# Fitting a minibinder to 5-formyltetrahydrofolate cyclo-ligase

A surface that mixes aromatic rings, methionines and prolines with charged groups and exposed backbone poses a chemical problem: a binder must cover the greasy parts without stranding polar atoms away from water. Here that surface belongs to 5-formyltetrahydrofolate cyclo-ligase from the Terrabacteria group, and its partner is a 64-residue minibinder.

Target sequence: MMKSEIRKMMLERRNTSSKKELNRKNKSIIQEILADDRFKRAETVAIYYPMGNEVNLLTLMKDHKRFAFPKVEPDGIHFYLFDPHIKFVKSKFGVMEPPQGELVDDQIDYMLAPALAISKDLYRVGFGKGYYDQFLSKHRPRTVIGVIFDFQELDTIPFDDHDQKLDGYMKGHL

Starting binder: MLTLEEINLRIFLSQYANRLQIYNGGELTSEQIKEFIETYSDFSGKDYETVKKEVKKFLPDKDF

All structures and binding effects here are computed, and none has been tested by experiment. Each variant is built on the best design so far and compared with it. The binder residues discussed are numbered 47 or lower, and the target residues 48 or higher.

## Phe12Glu, Asn18Ser, Phe43Met

Problem: How would glutamate in place of Phe12, serine in place of Asn18 and methionine in place of Phe43 change engagement with the target?

Solution: Predicted engagement weakens greatly. The original residues touch target Tyr49, Leu58, Met61, Lys71 and Phe82, whereas the variant cannot be placed reliably. Charge in a greasy patch is a plausible cause, though no mutation is isolated.

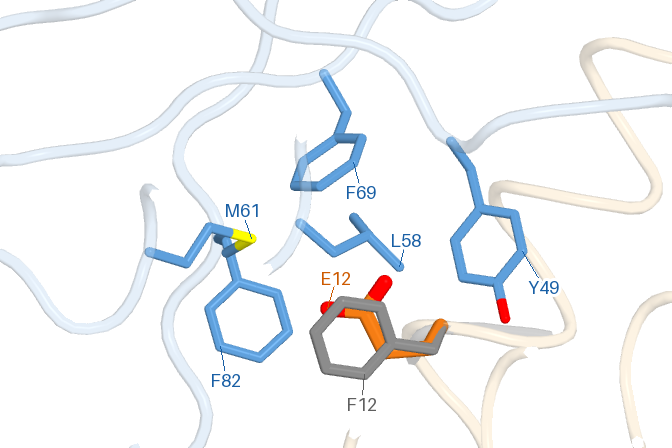
Glutamate in place of Phe12 near target Tyr49 and Phe82, with the old side chain gray, the new one orange and target residues blue. In every panel, a dashed line is a polar contact in that particular model; the description keeps to bonds found in a majority of the models.

## Gln15Met, Thr39Asp

Problem: Will methionine in place of Gln15 and aspartate in place of Thr39 let the binder engage more strongly?

Solution: No, far less strongly in the prediction, with no dependable binding geometry. Both original residues touch target Tyr49, one from each helix. Aspartate may resist shedding water beside that ring.

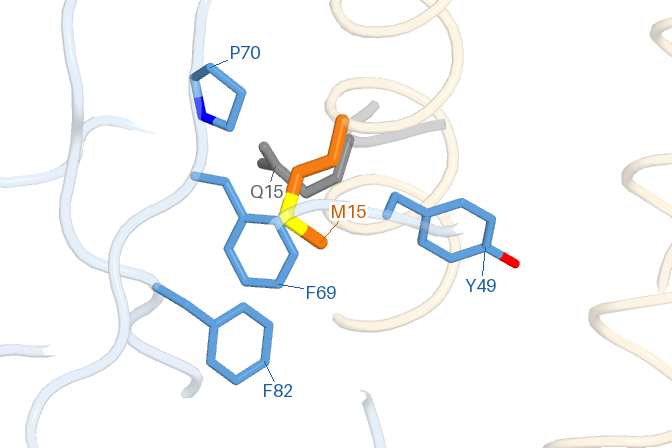
Methionine in place of Gln15, near target Tyr49 and Phe69.

## Arg10Tyr

Problem: Would tyrosine in place of Arg10 strengthen the binder's grip?

Solution: No, predicted binding stays roughly where it was, and arginine remains. Either side chain reaches from the first helix to target Phe88 and Pro98, suggesting that this contact needs no charge.

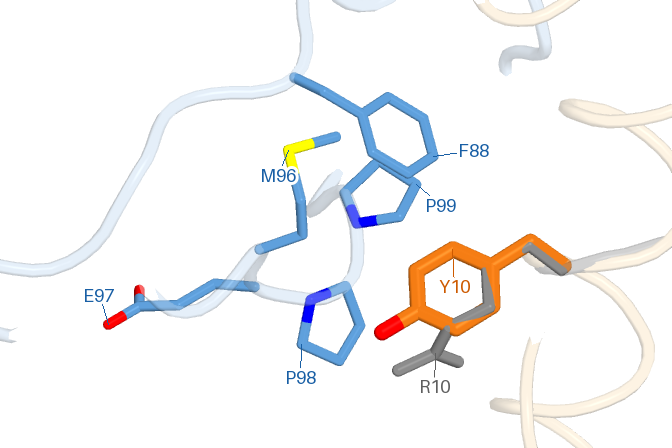
Tyrosine in place of Arg10, near target Phe88 and Pro98.

## Phe12Leu, Tyr16Phe, Leu20Phe

Problem: How would leucine in place of Phe12, with phenylalanine in place of both Tyr16 and Leu20, change engagement?

Solution: Modeled engagement weakens. Position 12 trades target Met61 for Phe69, while the other two keep their partners. Binder Gln15 and Arg19 lose packing against target Tyr49, so these conservative mutations may disturb how the first helix sits.

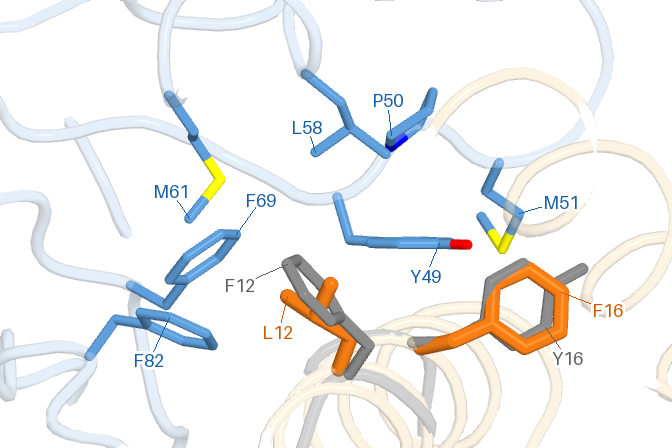
Leucine in place of Phe12 and phenylalanine in place of Tyr16, near target Tyr49 and Met51.

## Leu4Met, Ile7Phe, Phe12Asp

Problem: Will methionine in place of Leu4, phenylalanine in place of Ile7 and aspartate in place of Phe12 make engagement stronger?

Solution: No, it is predicted to be much weaker, and the binder's placement becomes uncertain. Originally, Leu4 grazes target Pro84 and Ile7 meets Phe88. Suspicion again falls on an acid replacing Phe12 among hydrophobic residues, though the other mutations may contribute.

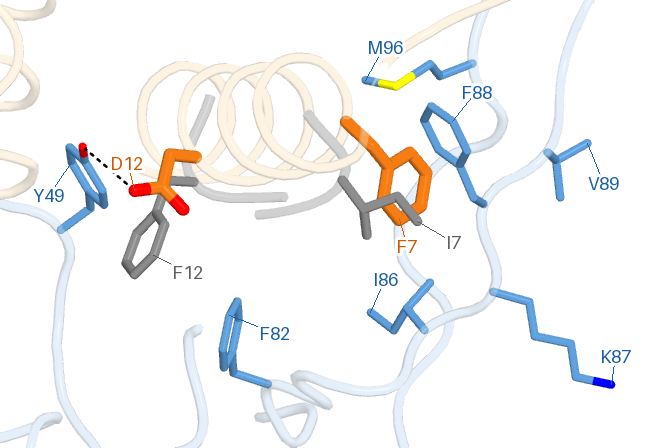
Aspartate in place of Phe12 and phenylalanine in place of Ile7, near target Phe82 and Phe88.

## Leu4Ile, Asn18Gln, Ile22Phe

Problem: Would isoleucine in place of Leu4, glutamine in place of Asn18 and phenylalanine in place of Ile22 tighten the grip?

Solution: No, the computed grip weakens. Ile4 meets target Pro84, and Gln18 hydrogen-bonds to the backbone of Pro70 and Val72. However, Phe22 loses isoleucine's contacts with Pro70 and Ile77, so a flat ring may fit there poorly.

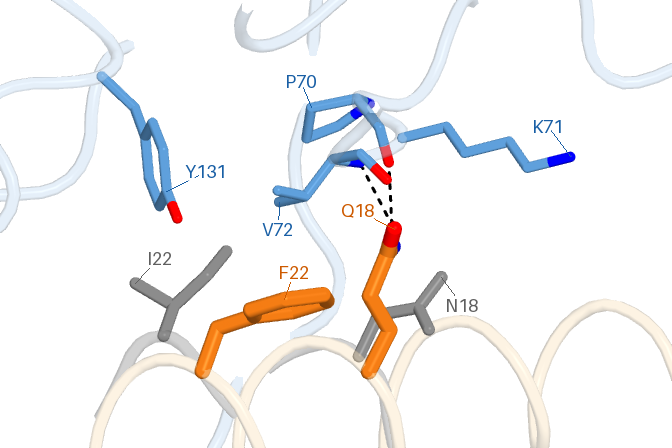
Phenylalanine in place of Ile22 and glutamine in place of Asn18, near target Val72 and Tyr131.

## Tyr16Leu, Leu20Asp

Problem: How would leucine in place of Tyr16 and aspartate in place of Leu20 alter engagement?

Solution: They weaken it in the model. Both original side chains cover target Met51, but Leu16 keeps only Tyr49 and Asp20 scarcely reaches the methionine. Uncovering that greasy side chain probably contributes.

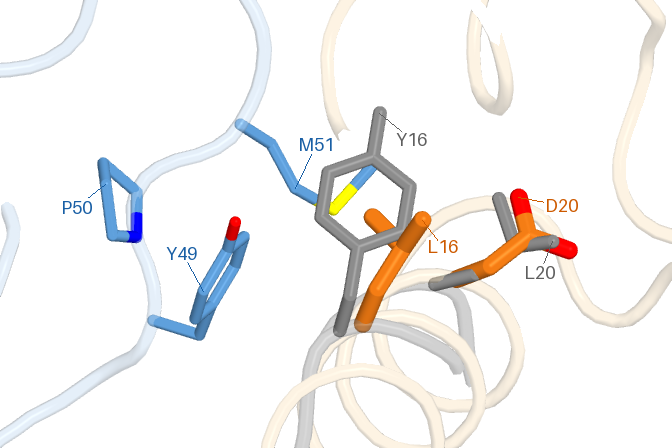
Leucine in place of Tyr16 and aspartate in place of Leu20, near target Tyr49 and Met51.

## Phe12Met, Gln15Asn, Asp47Ser

Problem: Will methionine in place of Phe12, asparagine in place of Gln15 and serine in place of Asp47 let the binder engage more strongly?

Solution: Yes, predicted binding strengthens, and all three are carried forward. Met12 keeps target Tyr49 and Phe82 while exchanging Met61 for Leu58 and Phe69. Asn15 retains only Phe69, and loop position 47 has no lasting contact either way. The backbone of binder Phe36 gains a hydrogen bond to Tyr49. Flexible methionine may let the helices settle, but its share cannot be separated.

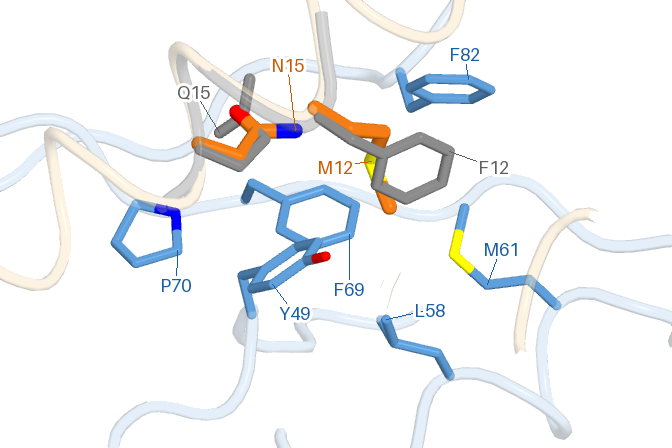
Methionine in place of Phe12 and asparagine in place of Gln15, near target Tyr49, Leu58 and Phe69.

## Asn15Phe

Problem: Would phenylalanine in place of Asn15 strengthen the grip?

Solution: Yes, modeled binding strengthens, and Phe15 is kept. The ring retains target Phe69 and adds Lys71, while binder Asn18 gains a hydrogen bond to the Val72 backbone. A broad nonpolar face probably suits Phe69 and lysine's hydrocarbon stem better than a small amide does.

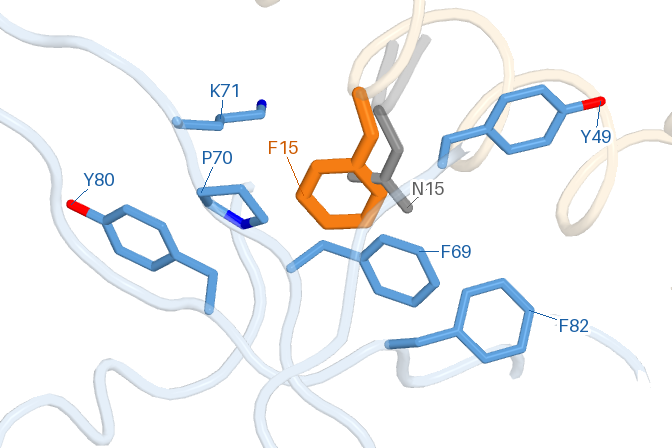
Phenylalanine in place of Asn15, near target Phe69 and Lys71.

## Ile11Tyr

Problem: How would tyrosine in place of Ile11 change engagement?

Solution: It is expected to weaken. Tyrosine keeps target Phe82, adds packing with Asp83, Pro84 and Pro98, and hydrogen-bonds to the backbone of Asp83 and Pro99. These richer contacts do not explain the loss.

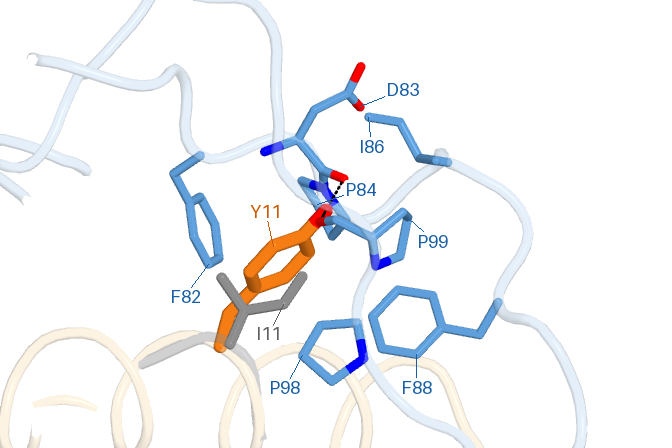
Tyrosine in place of Ile11, near target Phe82, Asp83 and Pro99.

## Gln21Glu, Tyr23Gln

Problem: Will glutamate in place of Gln21 and glutamine in place of Tyr23 make engagement stronger?

Solution: No, it is predicted to be weaker. Glu21 gains contact with target Val72, and Gln23 keeps Met51 and Phe127. Neither loses a partner, but an acid and an amide may match these nonpolar surfaces poorly.

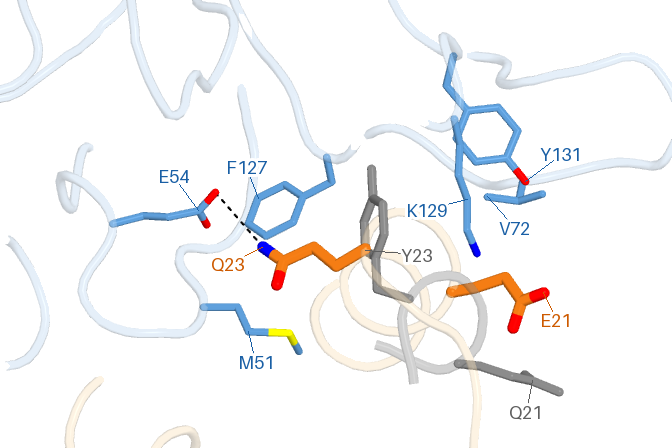
Glutamine in place of Tyr23 and glutamate in place of Gln21, near target Met51, Val72 and Phe127.

## Asn8Lys, Arg19Gln

Problem: Would lysine in place of Asn8 and glutamine in place of Arg19 tighten the grip?

Solution: Yes, computed binding strengthens, and both join the best design so far. Lys8 keeps target Phe82 and adds Pro84. Gln19 makes only glancing contacts, giving up arginine's salt bridge to Glu54 and hydrogen bond to the Tyr49 backbone. Burying arginine may cost more than those bonds repay, or lysine's packing may outweigh their loss.

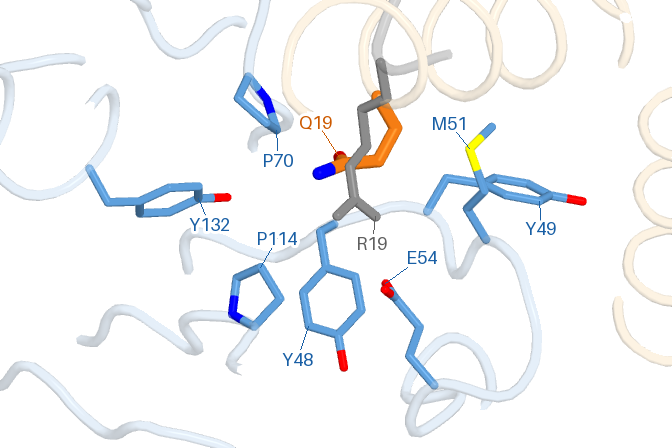
Glutamine in place of Arg19, near target Tyr48, Tyr49 and Glu54.

## Leu2Ile, Tyr16Trp

Problem: How would isoleucine in place of Leu2 and tryptophan in place of Tyr16 affect engagement?

Solution: Predicted engagement falls sharply. Loop residue 2 still meets target Phe88, and residue 16 still meets Tyr49 and Met51. Contacts shift along the first helix, with binder Phe15 losing Phe82. Tryptophan's bulk might be responsible, but the contacts give no clear answer.

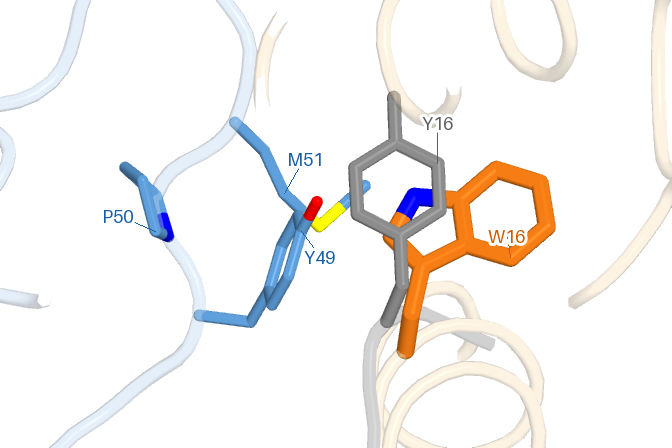
Tryptophan in place of Tyr16, near target Tyr49 and Met51.

## Lys8Glu, Phe36Met, Phe43Thr

Problem: Will glutamate in place of Lys8, methionine in place of Phe36 and threonine in place of Phe43 let the binder engage more strongly?

Solution: No, far less strongly by prediction, and no trustworthy complex emerges. The variant reverses a charge beside target Phe82 and removes second-helix rings that cover Tyr49, Leu58 and Met61. Any of these changes could matter.

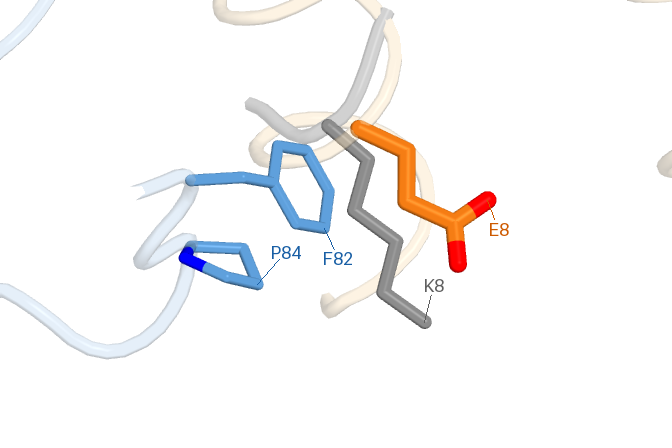
Glutamate in place of Lys8, near target Phe82 and Pro84.

## Tyr16Leu

Problem: Would leucine in place of Tyr16, on its own, strengthen the grip?

Solution: No, the modeled grip weakens greatly, leaving no reliable bound arrangement. This mutation isolates Tyr16, whose ring spans target Tyr49 and Met51. Hydrophobicity alone seems insufficient without tyrosine's shape and reach.

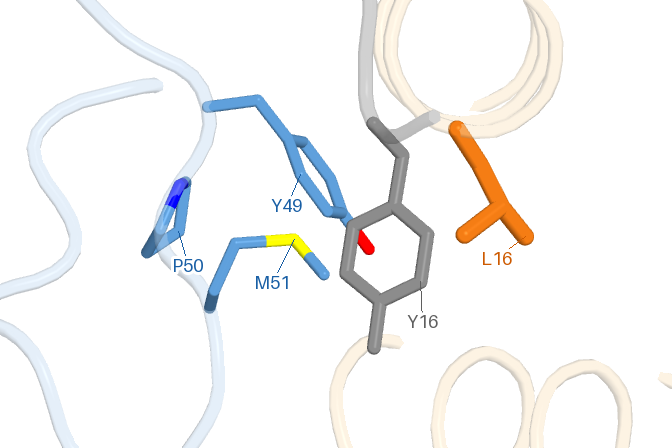
Leucine in place of Tyr16, near target Tyr49, Pro50 and Met51.

## Arg10Tyr, Phe15Ala

Problem: How would tyrosine in place of Arg10 and alanine in place of Phe15 change engagement?

Solution: Predicted engagement is about the same, and neither is kept. Ala15 retains target Phe69 but loses Phe82. Tyr10 keeps Pro98, adds Met96 and Glu97, and hydrogen-bonds to the Met96 backbone. Gain may offset loss, although Tyr10 alone brings no benefit in the starting design.

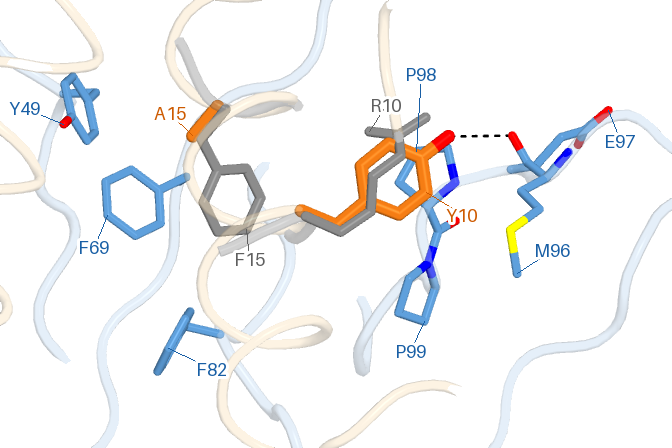
Tyrosine in place of Arg10 and alanine in place of Phe15, near target Phe69, Met96 and Pro98.

## Lys8Ile, Tyr40Leu

Problem: Will isoleucine in place of Lys8 and leucine in place of Tyr40 make engagement stronger?

Solution: No, computed engagement is much weaker. Ile8 preserves contact with target Phe82 and Pro84, but position 40 loses its backbone hydrogen bond with Tyr49, and binder Arg10 leaves Pro98. Tyr40 may help seat the second helix, though it is not tested alone.

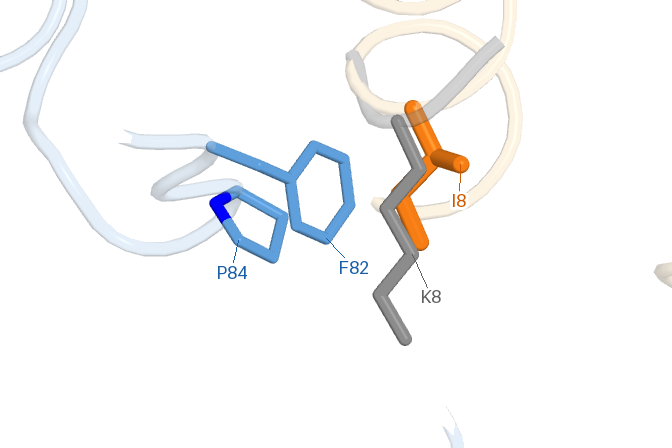
Isoleucine in place of Lys8, near target Phe82 and Pro84.

## Met12Tyr, Tyr40Phe, Phe43Trp

Problem: Would tyrosine in place of Met12, phenylalanine in place of Tyr40 and tryptophan in place of Phe43 tighten the grip?

Solution: No, the predicted grip is far weaker. Position 12 trades target Leu58 and Phe69 for Met61, which position 43 loses. Binder residues 36 and 40 both lose their backbone hydrogen bonds with Tyr49, perhaps because the larger rings displace the second helix.

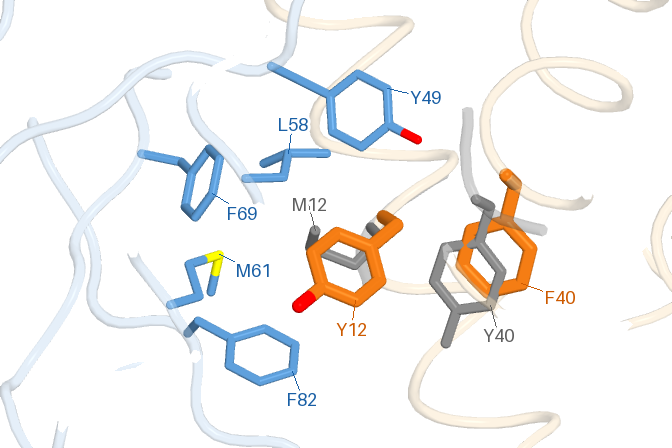
Tyrosine in place of Met12 and phenylalanine in place of Tyr40, near target Tyr49 and Leu58.

## Phe15Thr

Problem: How would threonine in place of Phe15 change engagement?

Solution: It weakens in the model. Threonine touches target Phe69 but not Phe82. Alanine loses the same contact at little apparent cost alongside Tyr10, so the absence of Tyr10, or threonine's poorer fit in a helix, may explain the difference.

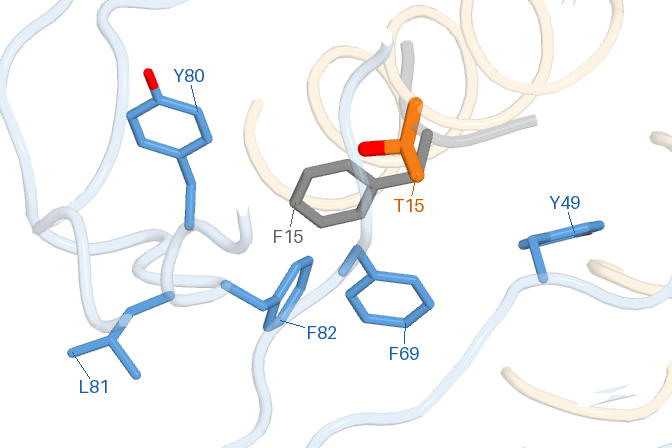
Threonine in place of Phe15, near target Phe69 and Phe82.

## The design and its target

The best design overall has lysine in place of Asn8, methionine in place of Phe12, phenylalanine in place of Gln15, glutamine in place of Arg19 and serine in place of Asp47. Its predicted binding is far stronger than that of the starting binder.

Final binder: MLTLEEIKLRIMLSFYANQLQIYNGGELTSEQIKEFIETYSDFSGKSYETVKKEVKKFLPDKDF

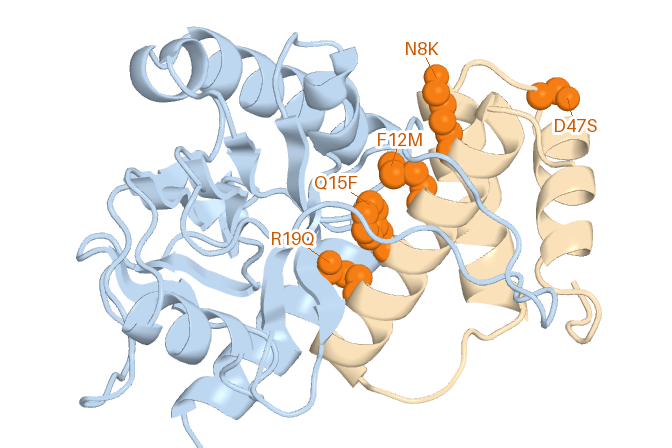
The final complex, with the target pale blue, the binder pale orange and side chains that differ from the start as orange spheres.

The predictions favor well-fitted nonpolar coverage around target Tyr49, Met51, Phe69 and Phe82. On the binder's first helix, single mutations support tyrosine at 16, phenylalanine at 15 and isoleucine over tyrosine at 11. Combined mutations suggest, less firmly, flexible methionine at 12, aliphatic residues at 20 and 22, tyrosine at 23, and lysine at 8 paired with neutral glutamine at 19. On the second helix, they favor keeping Phe36 and Tyr40, with their backbone hydrogen bonds to target Tyr49, and Phe43 against Leu58 and Met61.

The predictions disfavor acids beside greasy patches, especially at position 12, and bulkier rings where the existing side chains already fit. Extra hydrogen bonds or salt bridges do not by themselves signal stronger predicted binding at this site.